The target is a DUF488 family protein from Actinomycetota, with this sequence: MTARVGYRRIYESATPQDGKRVLVDRLWPRGVSKEKAGLDAWLRDVAPSADLRRWYHHDPRRYDEFRRRYFAELEDSDHEAALERLRDLAARAKVTLLTATKDVDHSEAAALAEWLDGS

The starting minibinder has this sequence: MSKREEALEFMEKVAERFKSLYERAKEKAKSSSGKDSKKLKELAFEIFMYYAVAEELVKEFKESGDEEYLEESKLAFTSLKELEEEFEKFQ

Backbone model:
Amino acid sequence: MTARVGYRRIYESATPQDGKRVLVDRLWPRGVSKEKAGLDAWLRDVAPSADLRRWYHHDPRRYDEFRRRYFAELEDSDHEAALERLRDLAARAKVTLLTATKDVDHSEAAALAEWLDGS
Amino acid sequence: MSKREEALEFMEKVAERFKSLYERAKEKAKSSSGKDSKKLKELAFEIFMYYAVAEELVKEFKESGDEEYLEESKLAFTSLKELEEEFEKFQ
């Protein structure tokens, strides 16, 4: 049975219900200590390309197009190793994807959770 | 100097500034006590995470010349300036 993949803002307090806590941002979130992060893994190679992140600039009006482009990037070999690690974690336990993005529902973490769930 | 050499020079300078800031924050934490020491240790950890990324970007750019790594280093540079400002609060 595959465990559910969720997503939350990293600035919210960790809870046991998070399961495995996986940071998926490309860069370390500002103002977060090791203790507050409480990470099981930091999979920065699963993040969207710098070009895509810069184009998106967290504009929710662009979220649908961002999703399409990010899903296309996830199909290429550059993300394959990180995706394998993520799928392996999710097969064994609940996984919560973490991001610093303020609008978490329009974040790369939300898109990635959707992609993994709809496989 | 070629564009690739200019990019590499910038990226290496960013990594060196993170390294220097990390060492200064670590040293200041050792000479501080109480809440300041704890805050400086947390700041040093954050700086180190950026330093590690900056070093990785230099290595990857040397291998490929892919401009994506330069763009990522520019984003990290914005955080470097913020972290330098945070560290100055302890001087």
């Amino acid at each position: 049975m595959t465990a559910r993949v969720g997503y939350r803002r990293i600035y919210e307090s960790a809870t046991p219900q998070d399961g495995k806590r996986v940071l998926v941002d490309r860069l370390w979130p500002r103002g977060v200590s090791k203790e507050k992060a409480g990470l099981d893994a930091w999979l920065r190679d699963v993040a969207p390309s710098a070009d895509l992140r810069r184009w998106y600039h967290h504009d929710p009006r662009r979220y649908d197009e961002f999703r399409r482009r990010y899903f296309a990037e996830l199909e290429d070999s550059d993300h394959e190793a990180a995706l394998e690690r993520l799928r392996d974690l999710a097969a064994r336990a609940k996984v919560t994807l973490l991001t610093a993005t303020k609008d978490v529902d329009h974040s790369e973490a939300a898109a990635l959770a959707e992609w993994l769930d709809g496989s | 100097m070629s564009k690739r050499e200019e990019a590499l020079e910038f990226m290496e300078k960013v990594a060196e500034r993170f390294k220097s800031l990390y060492e200064r924050a670590k040293e200041k934490a050792k000479s501080s006590s109480g809440k300041d020491s704890k805050k400086l240790k947390e700041l040093a950890f954050e700086i180190f995470m950026y330093y590690a990324v900056a070093e990785e970007l230099v290595k990857e750019f040397k291998e490929s010349g892919d401009e994506e790594y330069l763009e990522e280093s520019k984003l990290a540079f914005t955080s470097l300036k913020e972290l330098e400002e945070e560290f100055e609060k302890f001087q």

All structures and outcomes here are model predictions, so experiments might show something different.

The first variant makes the changes E71→D/L83→G in the binder's third helix, where E71 forms a salt bridge with the target's R54 and L83 rests against the target's R30. It ranks far lower than the starting design, which remains the running best. No reliable binding pose emerges. Aspartate may be too short to reach R54, and glycine both removes a packing side chain and tends to destabilize helices, so either change could be responsible.

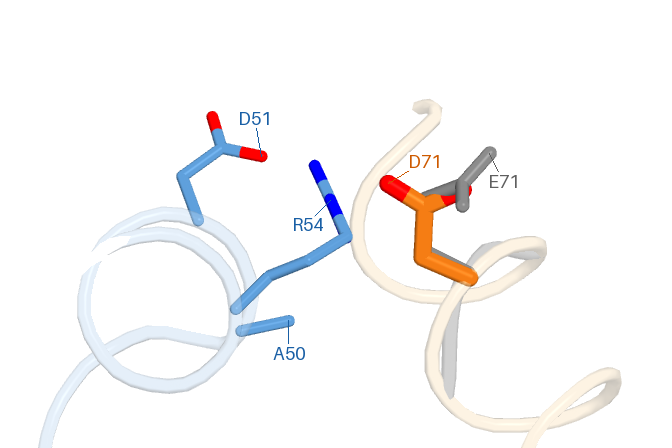
E71→D overlaid on the starting pose near target A50, D51 and R54, with the old side chain in gray, the new one in orange and target residues in blue. Here and below, any dashes link polar atoms that lie close in one sampled model; the description keeps to bonds found in a majority of the models.

Next comes E68→D/E72→Y, on the same helix. The binder's E68 lies against target S49 and A50 and hydrogen-bonds to the A50 backbone, while E72 forms salt bridges with target R26 and R44. This variant scores above the start and becomes the running best, carrying both changes forward. D68 keeps the glutamate's contacts. Y72 gives up the salt bridges but spreads across target R26, L27, S49 and A50, and hydrogen-bonds to the backbone of P48. That broader fit is the likelier source of the gain, though D68 may contribute.

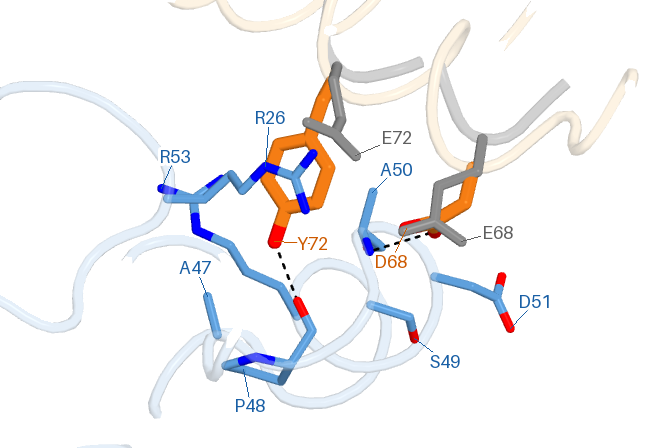
E72→Y and E68→D, with target residues including R26, P48, S49 and A50.

On the binder's second helix, F45→G/V53→Q replaces a phenylalanine that touches target W28, S33 and K34 and a valine that touches target W42 and R44. Predicted affinity decreases. G45 only grazes the target, while Q53 meets target L27 and W42 and hydrogen-bonds to the W28 backbone. Elsewhere, binder D68 loses its bond to target A50. The new contacts probably cannot make up for a missing aromatic ring and a more flexible helix.

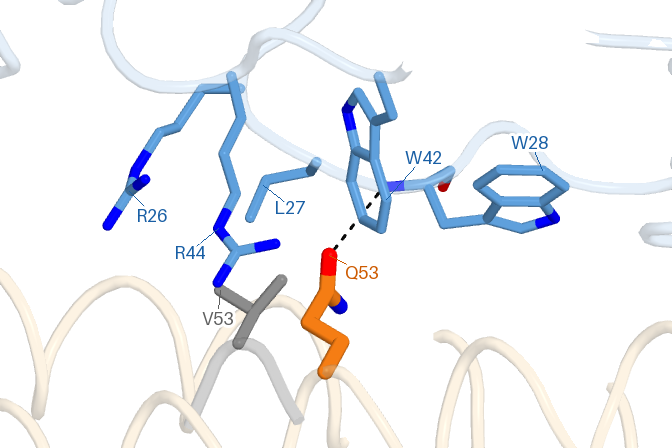
V53→Q among target R26, L27, W28, W42 and R44.

E42→L/E46→N removes two negative charges from that helix. Binder E42 touches target S33, while E46 sits against target W28, forms a salt bridge with R30 and hydrogen-bonds to the backbone of G31. The variant ranks far worse than the running best and cannot be placed on the target with confidence. E46 has more to lose, which makes the shorter, neutral asparagine the stronger suspect.

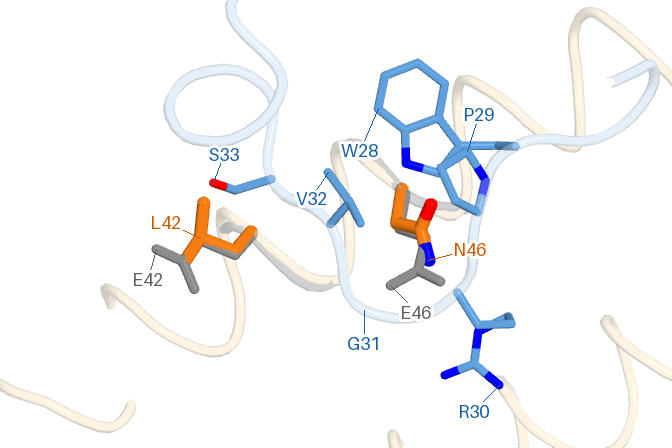
E46→N and E42→L overlaid on the earlier pose, beside the target stretch from W28 to S33.

With Y72→Q/L83→D, the binder exchanges the ring lying across target R26, L27, S49 and A50, along with the leucine beside target R30. It scores far below the running best, and its binding position is uncertain. An aspartate near an arginine might look attractive, but a salt bridge needs the right geometry, and both changes take away nonpolar surface that probably helps seat the third helix.

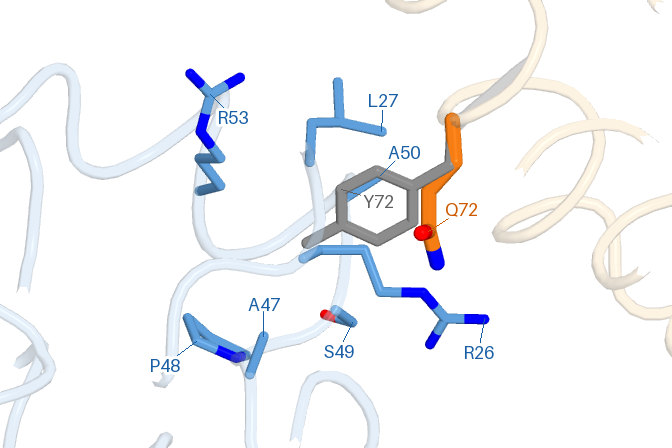
Y72→Q superimposed on the earlier pose, with target residues including R26, L27, S49 and A50.

E46→K/E82→D alters two binder glutamates that each form a salt bridge with target R30. Predicted affinity decreases sharply, leaving no dependable pose to inspect. Lysine would put a positive charge beside the arginine and could not accept a hydrogen bond from the target's G31 backbone. The shorter D82 may also struggle to reach R30.

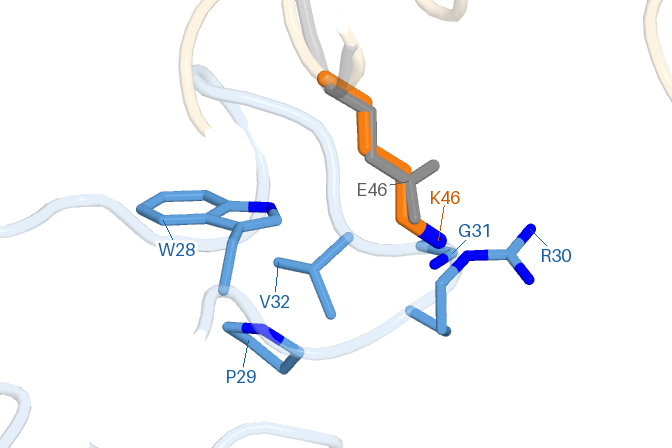
E46→K laid onto the earlier pose beside target W28, P29, R30, G31 and V32.

The pair M49→L/Y72→K spans both contact helices. Binder M49 nestles against target W28 and W42, and Y72 covers the target patch around L27 and A50. This variant ranks far lower, and the prediction fails to settle on a bound arrangement. Lysine may be repelled by the target's nearby R26 and R53, while branched leucine may fit the tryptophans less well than flexible methionine.

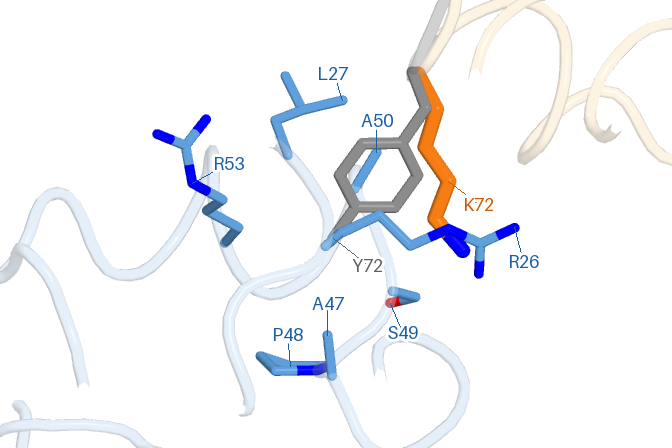
Y72→K overlaid on the earlier pose, with target residues including R26, L27, A50 and R53.

E42→L/Y72→Q combines two changes seen in other pairings, at the binder glutamate touching target S33 and the tyrosine bonded to the target's P48 backbone. The result scores far below the running best, with no trustworthy pose. Both variants containing Q72 fare badly, which fits a need for a ring there, though L42 also appears only in poorly ranked variants.

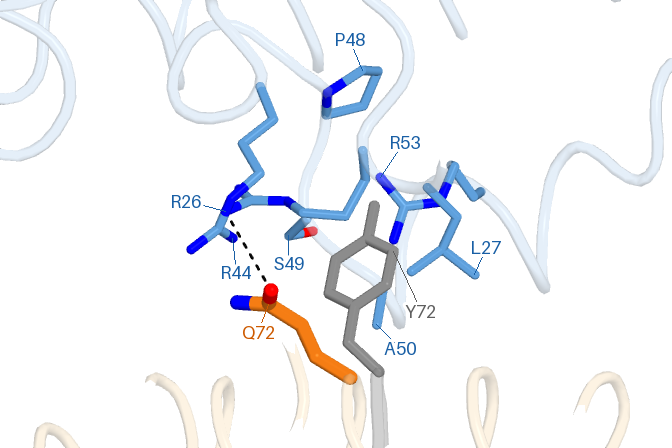
Y72→Q with target residues including R26, L27, R44 and P48.

In E56→Q/D68→I, the first change neutralizes a binder glutamate that pairs with target R44 but also sits near the like-charged D45. The second replaces the aspartate bonded to the target's A50 backbone. The variant ranks worse. Q56 still touches R44, and I68 leans on target A50 and R54, but the salt bridge and backbone bond are gone. Binder E71 also loses its bridge to R54, and Y72 its bond to target P48. Packing alone seems a poor substitute for these polar links.

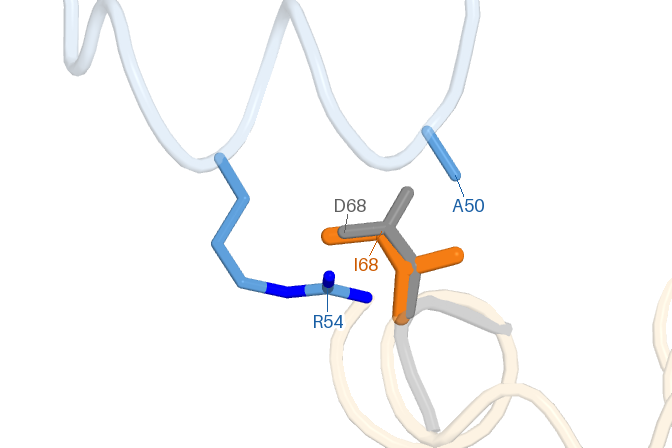
D68→I near target A50 and R54, with the old binder laid onto the new pose.

E56→V/E71→F puts hydrophobic residues in place of the binder's salt-bridge partners for target R44 and R54. Predicted affinity decreases. V56 hardly reaches R44, F71 lies against target A50 and R54, and binder Y72 loses contact with target L27 and S49. These arginines may be better served by acidic partners, or the new ring may disturb its neighbor.

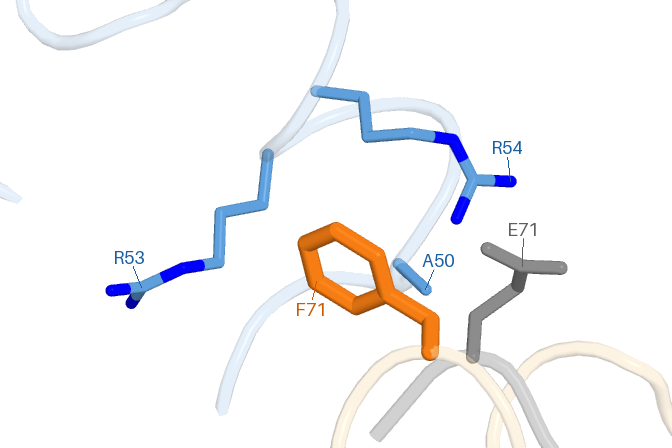
E71→F beside target A50, R53 and R54.

E46→I/E82→D returns to the binder glutamates paired with target R30, of which E46 also contacts target W28 and G31. The variant ranks far worse, and no convincing complex is predicted. Isoleucine could in principle pack against tryptophan, but its side chain offers neither charge nor hydrogen bonding. Since D82 also accompanied K46, its share in either loss remains unknown.

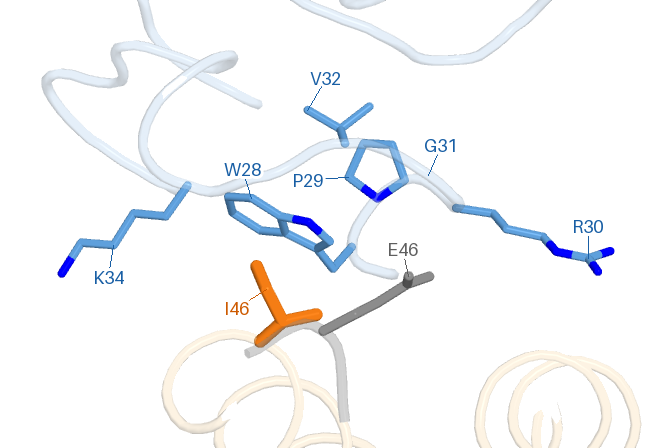
E46→I with target residues including W28, R30, G31 and K34.

Y50→L/L75→Y removes a tyrosine from the binder's second helix and adds one to the third. Y50 lies against target W28 and R30 and hydrogen-bonds to the W28 backbone, whereas L75 only brushes target L27 and R53. This scores far below the running best. L50 touches just target L27, Y75 meets target W42 and R44, and binder E56 and E86 lose their salt bridges to target R44 and R30. Losing one ring and accommodating another probably shifts the interface.

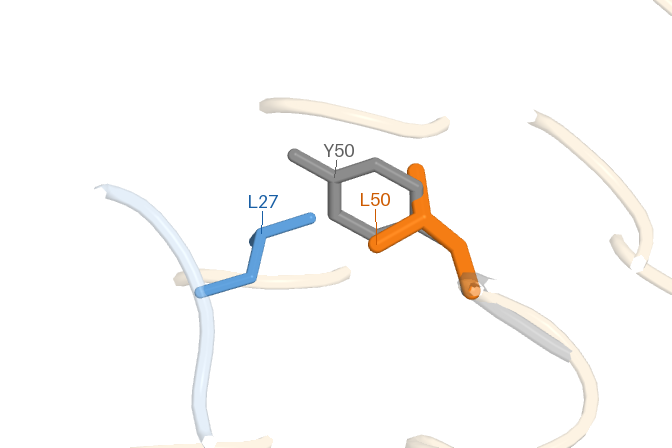
Y50→L near target L27, with the old binder superimposed on the new pose.

A54→S/Y72→W changes a binder alanine with no consistent target contact and the tyrosine covering target R26, L27, S49 and A50. Predicted affinity increases, and both changes pass into the new running best. W72 lacks the hydrogen bond to target P48, but it keeps the tyrosine's packing partners and extends to target R53. Binder Y50 also gains contact with target L27. The larger ring plausibly fills this patch better, while S54 still makes no lasting contact that would suggest a role.

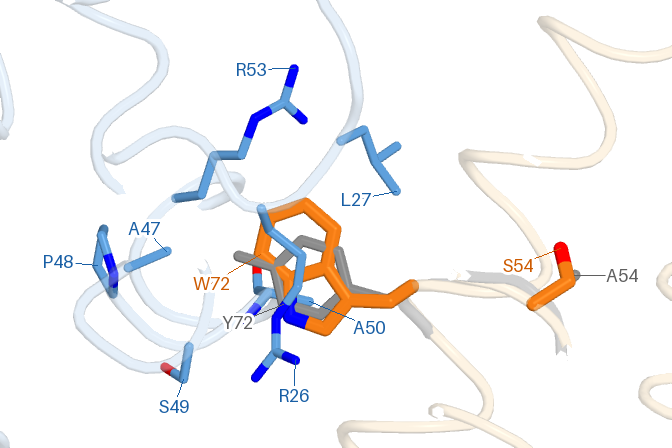
Y72→W and A54→S, with target residues including R26, L27, S49, A50 and R53.

Built on that design, M49→K/E56→G replaces the binder methionine against target W28 and W42 and the glutamate paired with target R44. It ranks far lower and yields no reliable pose. Burying a lysine's charge by the tryptophans is likely costly, and glycine would remove the salt bridge while loosening the helix.

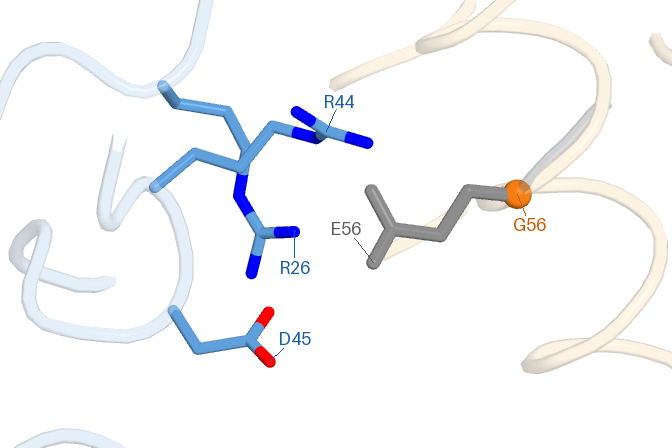
E56→G overlaid on the earlier pose near target R26, R44 and D45.

F45→P/E82→V alters the binder ring that meets target W28, S33 and K34, plus an acidic partner of target R30. Predicted affinity decreases steeply. The binder adopts a different pose, in which P45 has no stable contact and V82 touches target L27. Proline lacks the backbone NH that a helix relies on, so it may distort the second helix as well as vacating the ring's site.

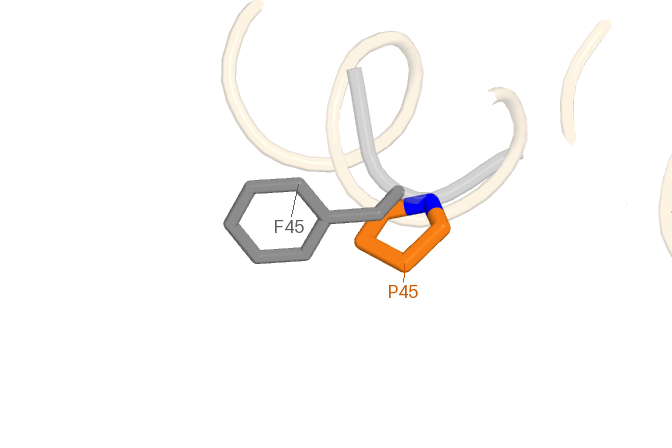
F45→P, with the old binder laid onto the new pose and no target residue close enough to draw.

Y50→L/V53→A shrinks two binder side chains: the tyrosine against target L27, W28 and R30, and the valine against target W42 and R44. The variant scores below the running best. L50 still touches L27 and W28 but loses R30 and the hydrogen bond to the W28 backbone, while A53 merely skims L27. The drop is milder than with Y50→L/L75→Y, hinting that Y75 added to that loss, although the parent designs differ.

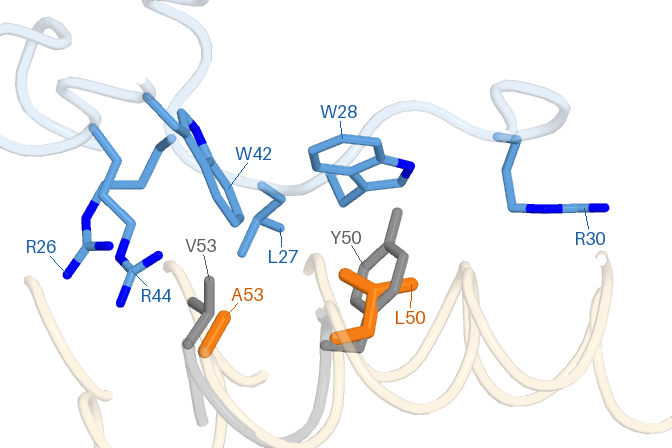
Y50→L and V53→A among target R26, L27, W28, R30, W42 and R44.

Y50→F/E86→A removes the binder hydroxyl that bonds to the target's W28 backbone, together with a glutamate that pairs with target R30. It ranks far worse, and its placement on the target is unresolved. Since the ring survives, the result suggests that the hydrogen bond, the salt bridge or both help hold this target loop.

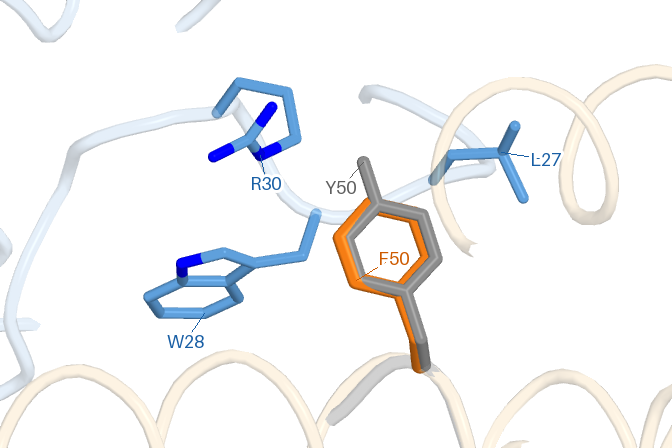
Y50→F superimposed on the earlier pose beside target L27, W28 and R30.

E46→W/Y50→M changes two binder residues that both lie against target W28 and R30, and that bond to the target backbone at G31 and W28, respectively. Predicted affinity decreases greatly, with no credible pose. Tryptophan may be too bulky for the glutamate's place and cannot supply its charge, while methionine has neither the tyrosine's ring nor its hydroxyl.

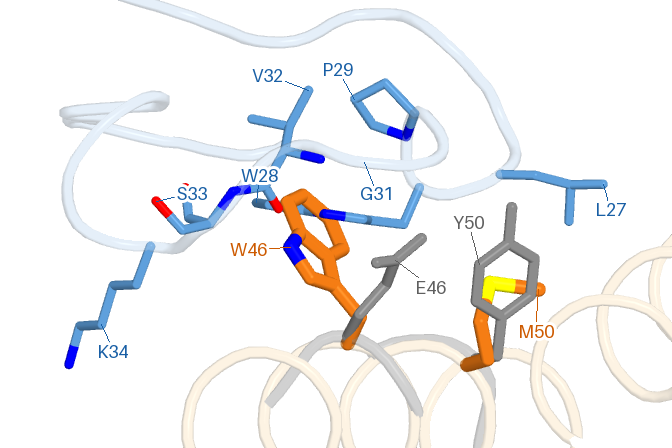
E46→W and Y50→M overlaid on the earlier pose, with target residues including L27, W28, P29 and G31.

The best design overall carries A54→S/E68→D/E72→W. It ranks far higher than the start and has a confidently predicted interface. Its sequence is: MSKREEALEFMEKVAERFKSLYERAKEKAKSSSGKDSKKLKELAFEIFMYYAVSEELVKEFKESGDEDYLEWSKLAFTSLKELEEEFEKFQ

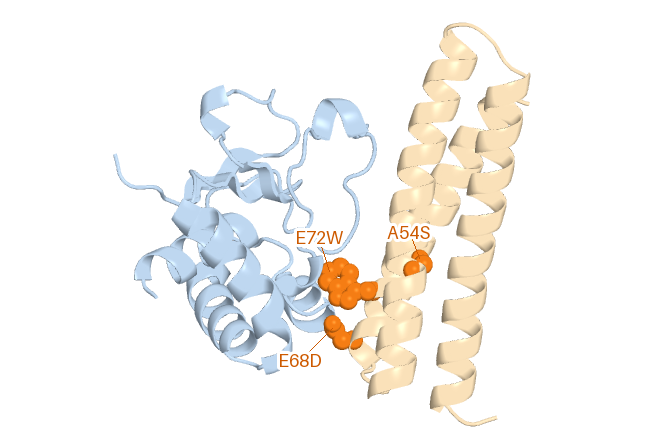
The whole final complex, with the target in pale blue, the binder in pale orange and the side chains that differ from the start as orange spheres.

Against this target, the predictions favor a large aromatic residue at binder position 72, covering target R26, L27, S49, A50 and R53. Both improvements include a larger side chain there, first tyrosine and then tryptophan. They also favor keeping the binder's hydrophobic F45, M49 and V53 around target W28 and W42, with Y50 supplying both a ring and a hydrogen bond to the target backbone.

Around that packing, the favored binder is acidic. Its E46, E82 and E86 pair with target R30, with L83 packed alongside, while E56 meets target R44, E71 meets target R54, and D68 bonds to the target's A50 backbone. Because every variant pairs two changes, each single-position preference is an inference. Taken together, the predictions argue against glycine or proline in the contact helices, lysine at binder positions 46, 49 or 72, smaller side chains against the target's tryptophans, and trading the backbone bonds of E46, Y50 or D68 for hydrophobic contact alone.